Researcher: A loop tryptophan stands out at this site, with side chains from two binder helices gathered around it. The target is the predicted transcriptional regulator YdeE from Bacteroidota, a protein with an AraC-type DNA-binding domain.

The target sequence, possibly a single domain, is: MPSATFAGFHLAGLKLKDKTTNANGRSGIDCGNHWQAFEKGNYAERIHEKVNDDIYAVYFEYEGDHTQPYSYFIGCLVKEAASVPGDMDHLFIPAGEYRHIVARGTMPDCVAGEWKKIWKSDLERGYRYDFEVYDERSRDWSDATVDIYLS

The starting design, an 85-residue minibinder, is: NDDDDLPDVSEKEKKEINKKAVKLLMKSGDRKAMYAFALLYYHPNKYSKKFFREVAKAKSPKDVVAITNKLFEELQKRVDEDEKN

Predicted starting complex, target first:
């Protein structure tokens, strides 16, 4: 399985207030509401020192595997913690090697399908920091490409 | 439970409904509805039959937005009630 090496990087954005779970559709509601809040508040536009327009969705602070509670964050890449606006949250993604999966197809099915494969697989996962990167290739939902990174 | 009386939706049907609905959602330009749609797409089985059947009826961008917003509000209400009980 392919991997990518990251040097460690900083995100500016919004952390979901409380942990969520995949049980009973809870994460669909919580994460969906979080995306709507991020969009409605124009947070990406307000991160003036962002490196580019890519949006990162991060799953972290797992209490176990994917069946247990975890934290969620949406934001943009910035060069350093000082670049994070005072009314936003900071998240640091550690340096390391991340398994790399490419989701291709119609949103949201293409991303959902890759996560279903991951959950059914015997892939060794650390449950540390997992994230999705939404660049320009994700904007046409009828034919999207989304990068998924697992640690 | 209204969802129990609805016919099952195959994975193939879900994919086809998703493709058609996304084209309408893109034409609408309503990004809030697009995110709500993604959330409903992942909905647990007891709510998903209604979602797919209602979305399949959409014939216009306005229809798909209205249906999505209505169903999102209904799902949020049921999840909130389950958390209280």
């Amino acid at each position: 399985m392919p991997s990518a090496t990251f040097a460690g990087f900083h995100l500016a954005g919004l952390k979901l207030k409380d942990k969520t779970t995949n049980a009973n559709g809870r994460s669909g509601i919580d994460c969906g509401n979080h995306w709507q809040a991020f969009e409605k508040g124009n947070y990406a536009e307000r991160i003036h020192e962002k490196v580019n327009d890519d949006i990162y969705a991060v799953y972290f602070e797992y209490e176990g595997d994917h069946t247990q509670p975890y934290s969620y964050f949406i934001g943009c890449l910035v060069k350093e913690a000082a670049s994070v606006p005072g009314d936003m949250d900071h998240l640091f993604i550690p340096a390391g090697e991340y398994r790399h999966i490419v989701a291709r197809g119609t949103m949201p099915d293409c991303v959902a399908g890759e996560w279903k494969k991951i959950w059914k697989s015997d892939l060794e996962r650390g449950y540390r920091y997992d994230f999705e990167v939404y660049d320009e290739r994700s904007r046409d939902w009828s034919d999207a490409t989304v990068d998924i990174y697992l640690s | 439970n209204d969802d129990d009386d609805l016919p099952d939706v195959s994975e193939k049907e879900k994919k086809e409904i998703n493709k058609k609905a996304v084209k309408l959602l893109m034409k609408s330009g309503d990004r809030k509805a697009m995110y709500a749609f993604a959330l409903l797409y992942y909905h647990p089985n007891k709510y998903s039959k209604k979602f797919f059947r209602e979305v399949a009826k959409a014939k216009s961008p306005k229809d798909v937005v209205a249906i999505t917003n209505k169903l999102f509000e209904e799902l949020q209400k049921r999840v909130d009630e389950d958390e209280k009980n």

Modeller: That tryptophan is Trp141. The binder also covers the target's Thr106 to Ala112 stretch and a helix bearing Gly28, Ile29 and Gly32. All structures and effects on binding here are computed, not measured.

Researcher: Does binding get worse or better with p.Glu11Thr and p.Leu39Tyr in the binder?

Modeller: Neither, according to the prediction, so the starting design stays. Leu39, in binder helix 2, lies against target Gly28, Ile29 and Gly32, while tyrosine shifts to Ile29, Gly32 and Asn33. Thr11 gives up only a glancing contact with target Lys116. One bulky residue at 39 seems to fit about as well as the other.

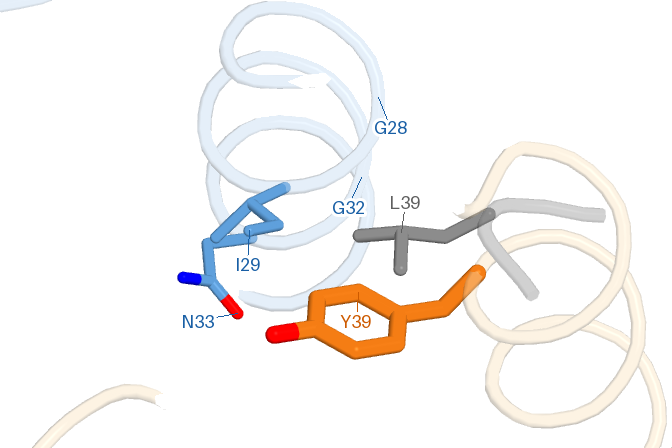
The p.Leu39Tyr substitution beside target Gly28, Ile29, Gly32 and Asn33, with the old side chain gray, the new one orange and target residues blue. Each close-up shows one of several predicted models, with close polar atoms joined by dashes; the text counts only contacts that most of the models share.

Researcher: Is p.Met34Glu expected to increase affinity?

Modeller: No, a decrease is expected, and Met34 stays. This helix 2 methionine rests against target Trp141, and a carboxylate probably makes a poor substitute beside the largely nonpolar ring. That is an inference, since the variant cannot be placed reliably on the target.

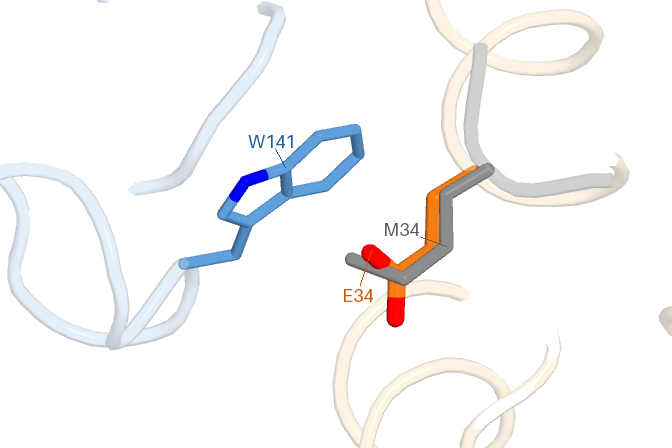
The p.Met34Glu substitution beside target Trp141.

Researcher: Is binding better after p.Met26Tyr and p.Arg31Tyr, or not?

Modeller: It is predicted to be far worse, so neither is kept. Binder Met26 lies against target Asp140 and Trp141, and binder Arg31 forms a salt bridge with target Glu39. Rigid rings may not fit where these flexible chains do, but the new geometry is uncertain and the blame cannot be divided.

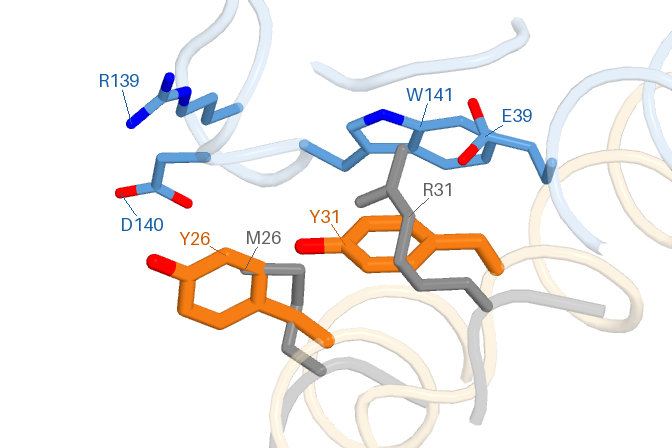
The p.Met26Tyr and p.Arg31Tyr substitutions with target Glu39, Arg139, Asp140 and Trp141.

Researcher: Gain, loss or no change from p.Leu39Gly?

Modeller: A large predicted gain, making this the best design so far. The leucine's packing against target Gly28, Ile29 and Gly32 shrinks to a faint touch on Gly28, while binder Asn18 gains a hydrogen bond to the backbone of target Asp109. The target's glycines leave its helix surface flat, so removing bulk opposite them may let the binder settle more comfortably. A side chain can make contacts and still be in the way.

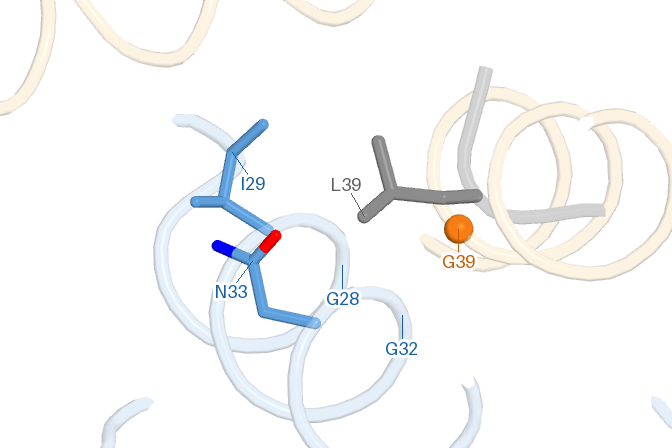
The p.Leu39Gly substitution facing target Gly28, Ile29, Gly32 and Asn33.

Researcher: With Gly39 carried forward, what is your verdict on p.Tyr42Leu plus p.Glu83Asp: a help, a hindrance or neither?

Modeller: Neither, as modelled, and the pair is set aside. Binder Tyr42 touches target Val111 and Ala112, whereas leucine reaches only Ala112. In helix 4, Asp83 preserves the glutamate's salt bridge to target Arg26, suggesting that either acid will serve.

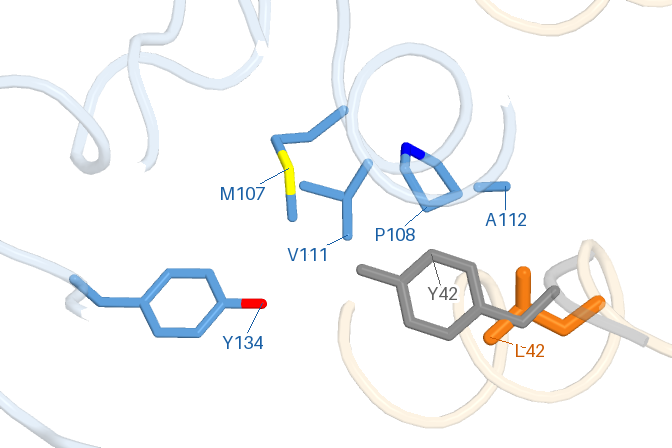
The p.Tyr42Leu substitution near target Pro108, Val111 and Ala112.

Researcher: Can you tell me whether binding gets worse or better with p.Lys15Ile and p.Arg31Ala?

Modeller: Most likely neither, by the prediction, so the best design so far stands. Binder Lys15 bridges to target Asp109, which isoleucine only grazes. Ala31 still touches target Glu39 but loses the salt bridge, and binder Tyr35 loses its hydrogen bond to that glutamate. These charge pairs may contribute little, as often happens where water competes for them.

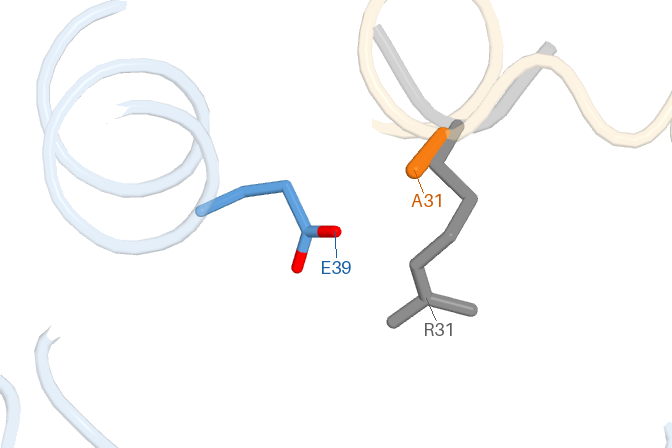
The p.Arg31Ala substitution beside target Glu39.

Researcher: Are p.Met26Asn and p.Tyr41Thr expected to raise affinity?

Modeller: No, they are expected to lower it, and both are dropped. Asn26 keeps the methionine's contact with target Trp141 and adds hydrogen bonds to its backbone and to Asp140 and Ser142. In binder helix 2, Tyr41 covers target Pro108, Asp109 and Ala112 and hydrogen-bonds to Asp109, while threonine reaches only Pro108.

Binder Lys15 also loses its salt bridge, and binder Asn18 trades its bonds to the backbone of target Met107 and Asp109 for a bond to the Asp109 side chain. Loosening this patch could explain the result, though neither substitution is isolated.

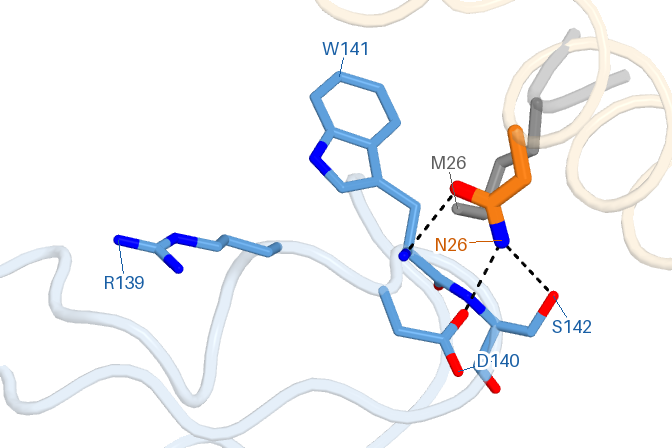
The p.Met26Asn substitution beside target Arg139, Asp140, Trp141 and Ser142.

Researcher: Is binding better after p.Gly39Ala and p.Tyr42Asn?

Modeller: Not better; it is predicted to be about unchanged, so Gly39 and Tyr42 remain. Ala39 brushes target Gly28, as glycine does, and also Gly32. Asn42 gives up the tyrosine's packing against target Val111 and Ala112, only skimming the latter. I infer that a methyl group is small enough at 39 and that the ring at 42 is dispensable.

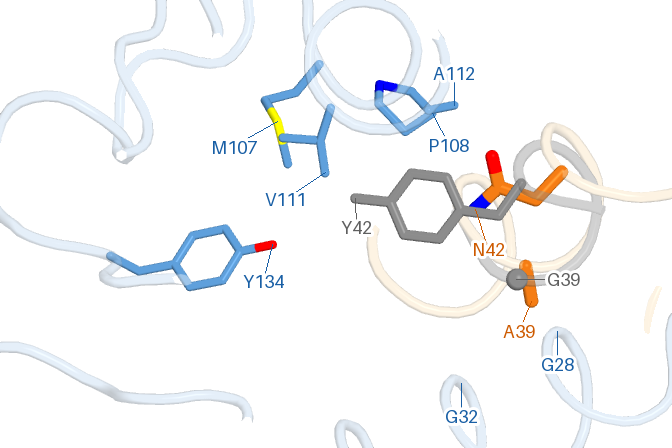
The p.Gly39Ala and p.Tyr42Asn substitutions near target Gly28, Gly32, Val111 and Ala112.

Researcher: Gain, loss or no change from p.Gln76Ser?

Modeller: No real change in predicted binding, and Gln76 stays. From binder helix 4, glutamine leans on target Ile29 and hydrogen-bonds to Asn33. Serine retains only the Ile29 contact, so the hydrogen bond appears to be worth little.

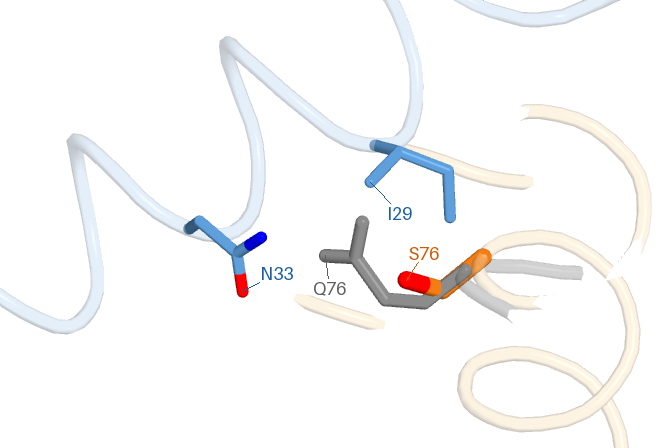
The p.Gln76Ser substitution beside target Ile29 and Asn33.

Researcher: Would you call p.Tyr35Gln a help, a hindrance or neither?

Modeller: Neither, really, on the computed result, so it is not adopted. Like the tyrosine in helix 2, glutamine lies along target Trp35, Gln36 and Glu39 and hydrogen-bonds to Glu39. It seems to do the same job without a ring, although binder Arg31 loses its packing against Glu39 and binder Asp80 its salt bridge to target Arg26.

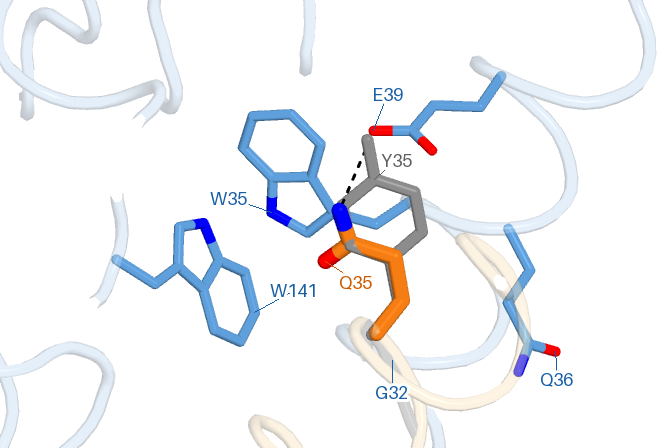
The binder's p.Tyr35Gln substitution near target Trp35, Gln36 and Glu39.

Researcher: Does the variant with p.Phe37Ile and p.Tyr41Gln bind worse or better?

Modeller: Far worse, the prediction says, and neither is kept. Ile37 maintains the phenylalanine's contact with target Pro108. Gln41 hardly reaches that proline and loses the tyrosine's hold on Asp109 and Ala112. Again the binder's Lys15 salt bridge and Asn18's bonds to the target backbone disappear. Aromatic rings stack well against proline, so removing both may be costly, but their shares are unknown.

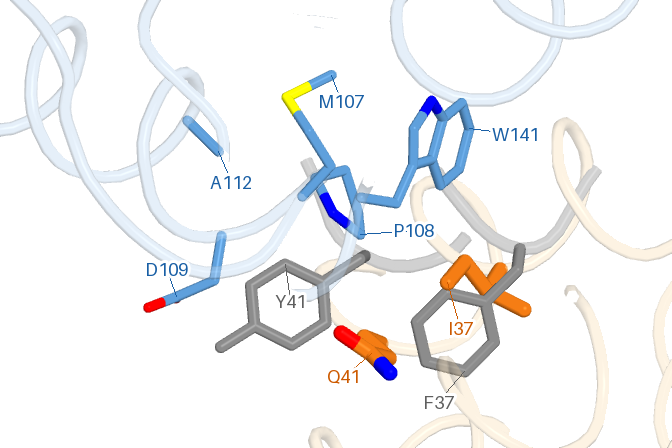
The p.Phe37Ile and p.Tyr41Gln substitutions around target Met107, Pro108, Asp109 and Ala112.

Researcher: Should we expect higher affinity from p.Val22Trp with p.Arg31His?

Modeller: No, a large decrease is expected, so the best design so far is unchanged. Val22, in binder helix 1, nestles among target Thr106, Trp141 and Ser142, and Arg31 pairs with target Glu39. The variant has no dependable modelled arrangement. Tryptophan plausibly overfills the valine's niche, but histidine may also contribute, even though alanine seems tolerated at 31.

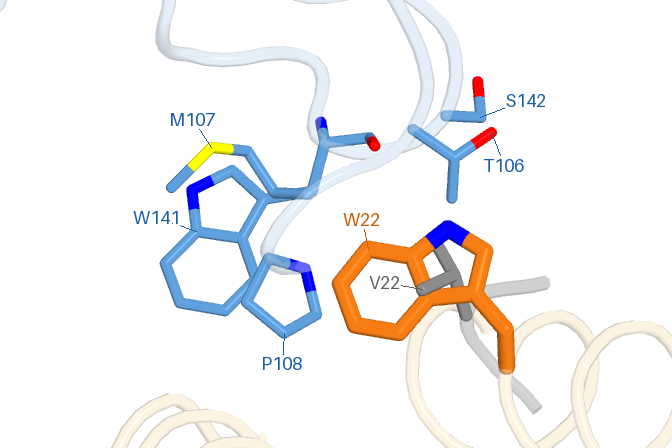
The p.Val22Trp substitution among target Thr106, Trp141 and Ser142.

Researcher: Is binding better after p.Tyr41Lys and p.Gln76Tyr, or not?

Modeller: It is computed to be far worse, and both are left behind. Lys41 touches target Pro108 and replaces the tyrosine's hydrogen bond to Asp109 with a salt bridge, but loses the packing against Asp109 and Ala112. Binder Lys15 loses its own bridge, and Asn18 again switches from the target backbone to the Asp109 side chain. Tyr76 keeps the contact with target Ile29 without the bond to Asn33. A complementary charge apparently cannot replace the ring at 41, although added bulk at 76 could hurt too.

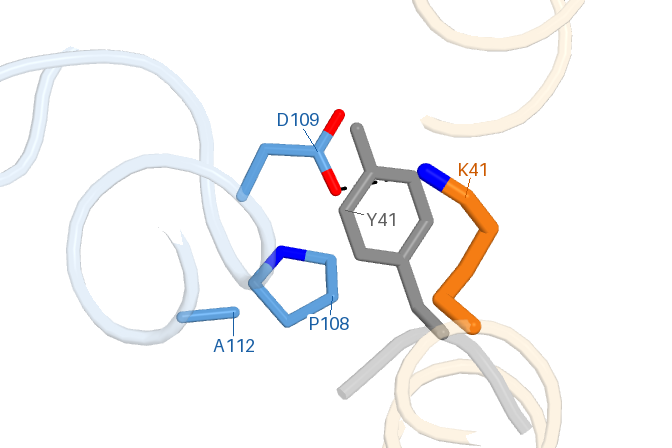
The p.Tyr41Lys substitution beside target Pro108, Asp109 and Ala112.

Researcher: Gain, loss or no change from p.Lys32Ile and p.His43Gln?

Modeller: A predicted gain, so both join Gly39 in the best design so far. Ile32 keeps the lysine's backbone hydrogen bond and packing with target Gln36, and adds contact with Glu39 and Lys40. In the binder loop after helix 2, His43 only skims target Ser27 and Gly28, whereas glutamine settles against Gly25 and hydrogen-bonds to its backbone. The broader packing, the new bond or both could be responsible.

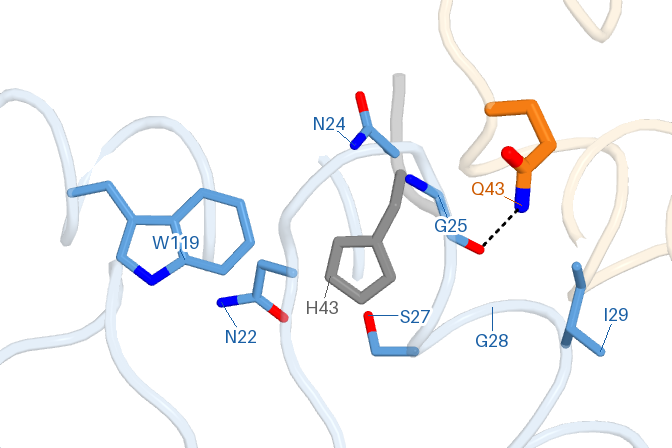
The p.His43Gln substitution near target Asn24, Gly25, Ser27 and Gly28.

Researcher: What is your verdict on p.Lys15Tyr with p.Gln43Asp: help, hindrance or neither?

Modeller: A hindrance to predicted binding, so Lys15 and Gln43 stay. Asp43 preserves the glutamine's contacts with target Gly25, but Tyr15 exchanges the salt bridge for light touches on target Thr106 and Asp109. Binder Asn18 loses its bonds to the target backbone, and binder Glu11 its bridge to target Lys116. Since isoleucine seems tolerated at 15, the lost charge alone is an unlikely cause; the ring's bulk or the new charge at 43 may matter.

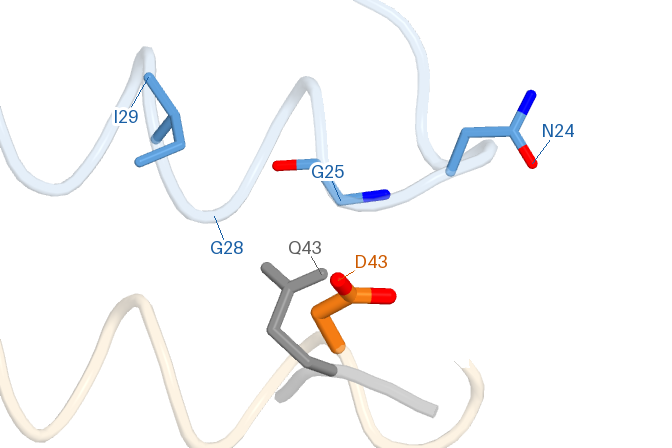
The p.Gln43Asp substitution near target Asn24, Gly25, Gly28 and Ile29.

Researcher: Does binding get worse or better with p.Glu11Asp?

Modeller: Neither is expected, and Glu11 stays. Both acids reach from binder helix 1 to form a salt bridge with target Lys116, so the shorter chain seems to cost nothing.

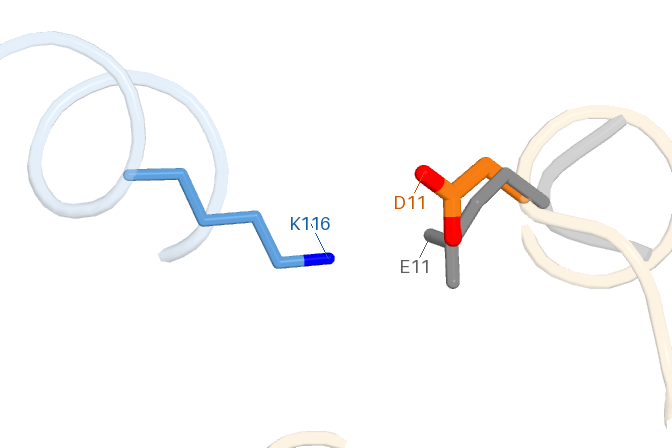
The p.Glu11Asp substitution beside target Lys116.

Researcher: Which design ranks best overall?

Modeller: The one carrying p.Lys32Ile, p.Leu39Gly and p.His43Gln. It is predicted to bind far better than the start, with a confidently modelled interface.

Its sequence is: NDDDDLPDVSEKEKKEINKKAVKLLMKSGDRIAMYAFAGLYYQPNKYSKKFFREVAKAKSPKDVVAITNKLFEELQKRVDEDEKN

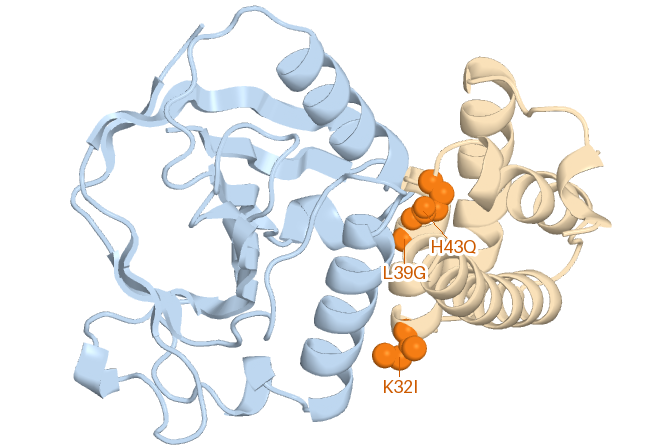
The whole final complex, with the target pale blue, the binder pale orange and the side chains that differ from the start as orange spheres.

Researcher: What does this target want from a binder?

Modeller: The predictions favor nonpolar side chains of modest size around target Trp141, as in binder Val22, Met26 and Met34. Against target Pro108 they favor the rings of Phe37 and Tyr41, with Tyr41 bonding to Asp109 and binder Asn18 holding the nearby target backbone. Much of that evidence comes from paired substitutions.

The clearest single preference is for minimal bulk at binder position 39, opposite target Gly28 and Gly32: glycine, or probably alanine. Nonpolar Ile32 and hydrogen-bonding Gln43 are favored together. Binder positions 11, 35, 42 and 83 look more forgiving, and 76 accepts serine.

The predictions argue against a large residue at 39, an acid at 34 and, less directly, bulky rings at 22 or 26 or giving up Tyr41. They favor a comfortable fit over extra contacts for their own sake.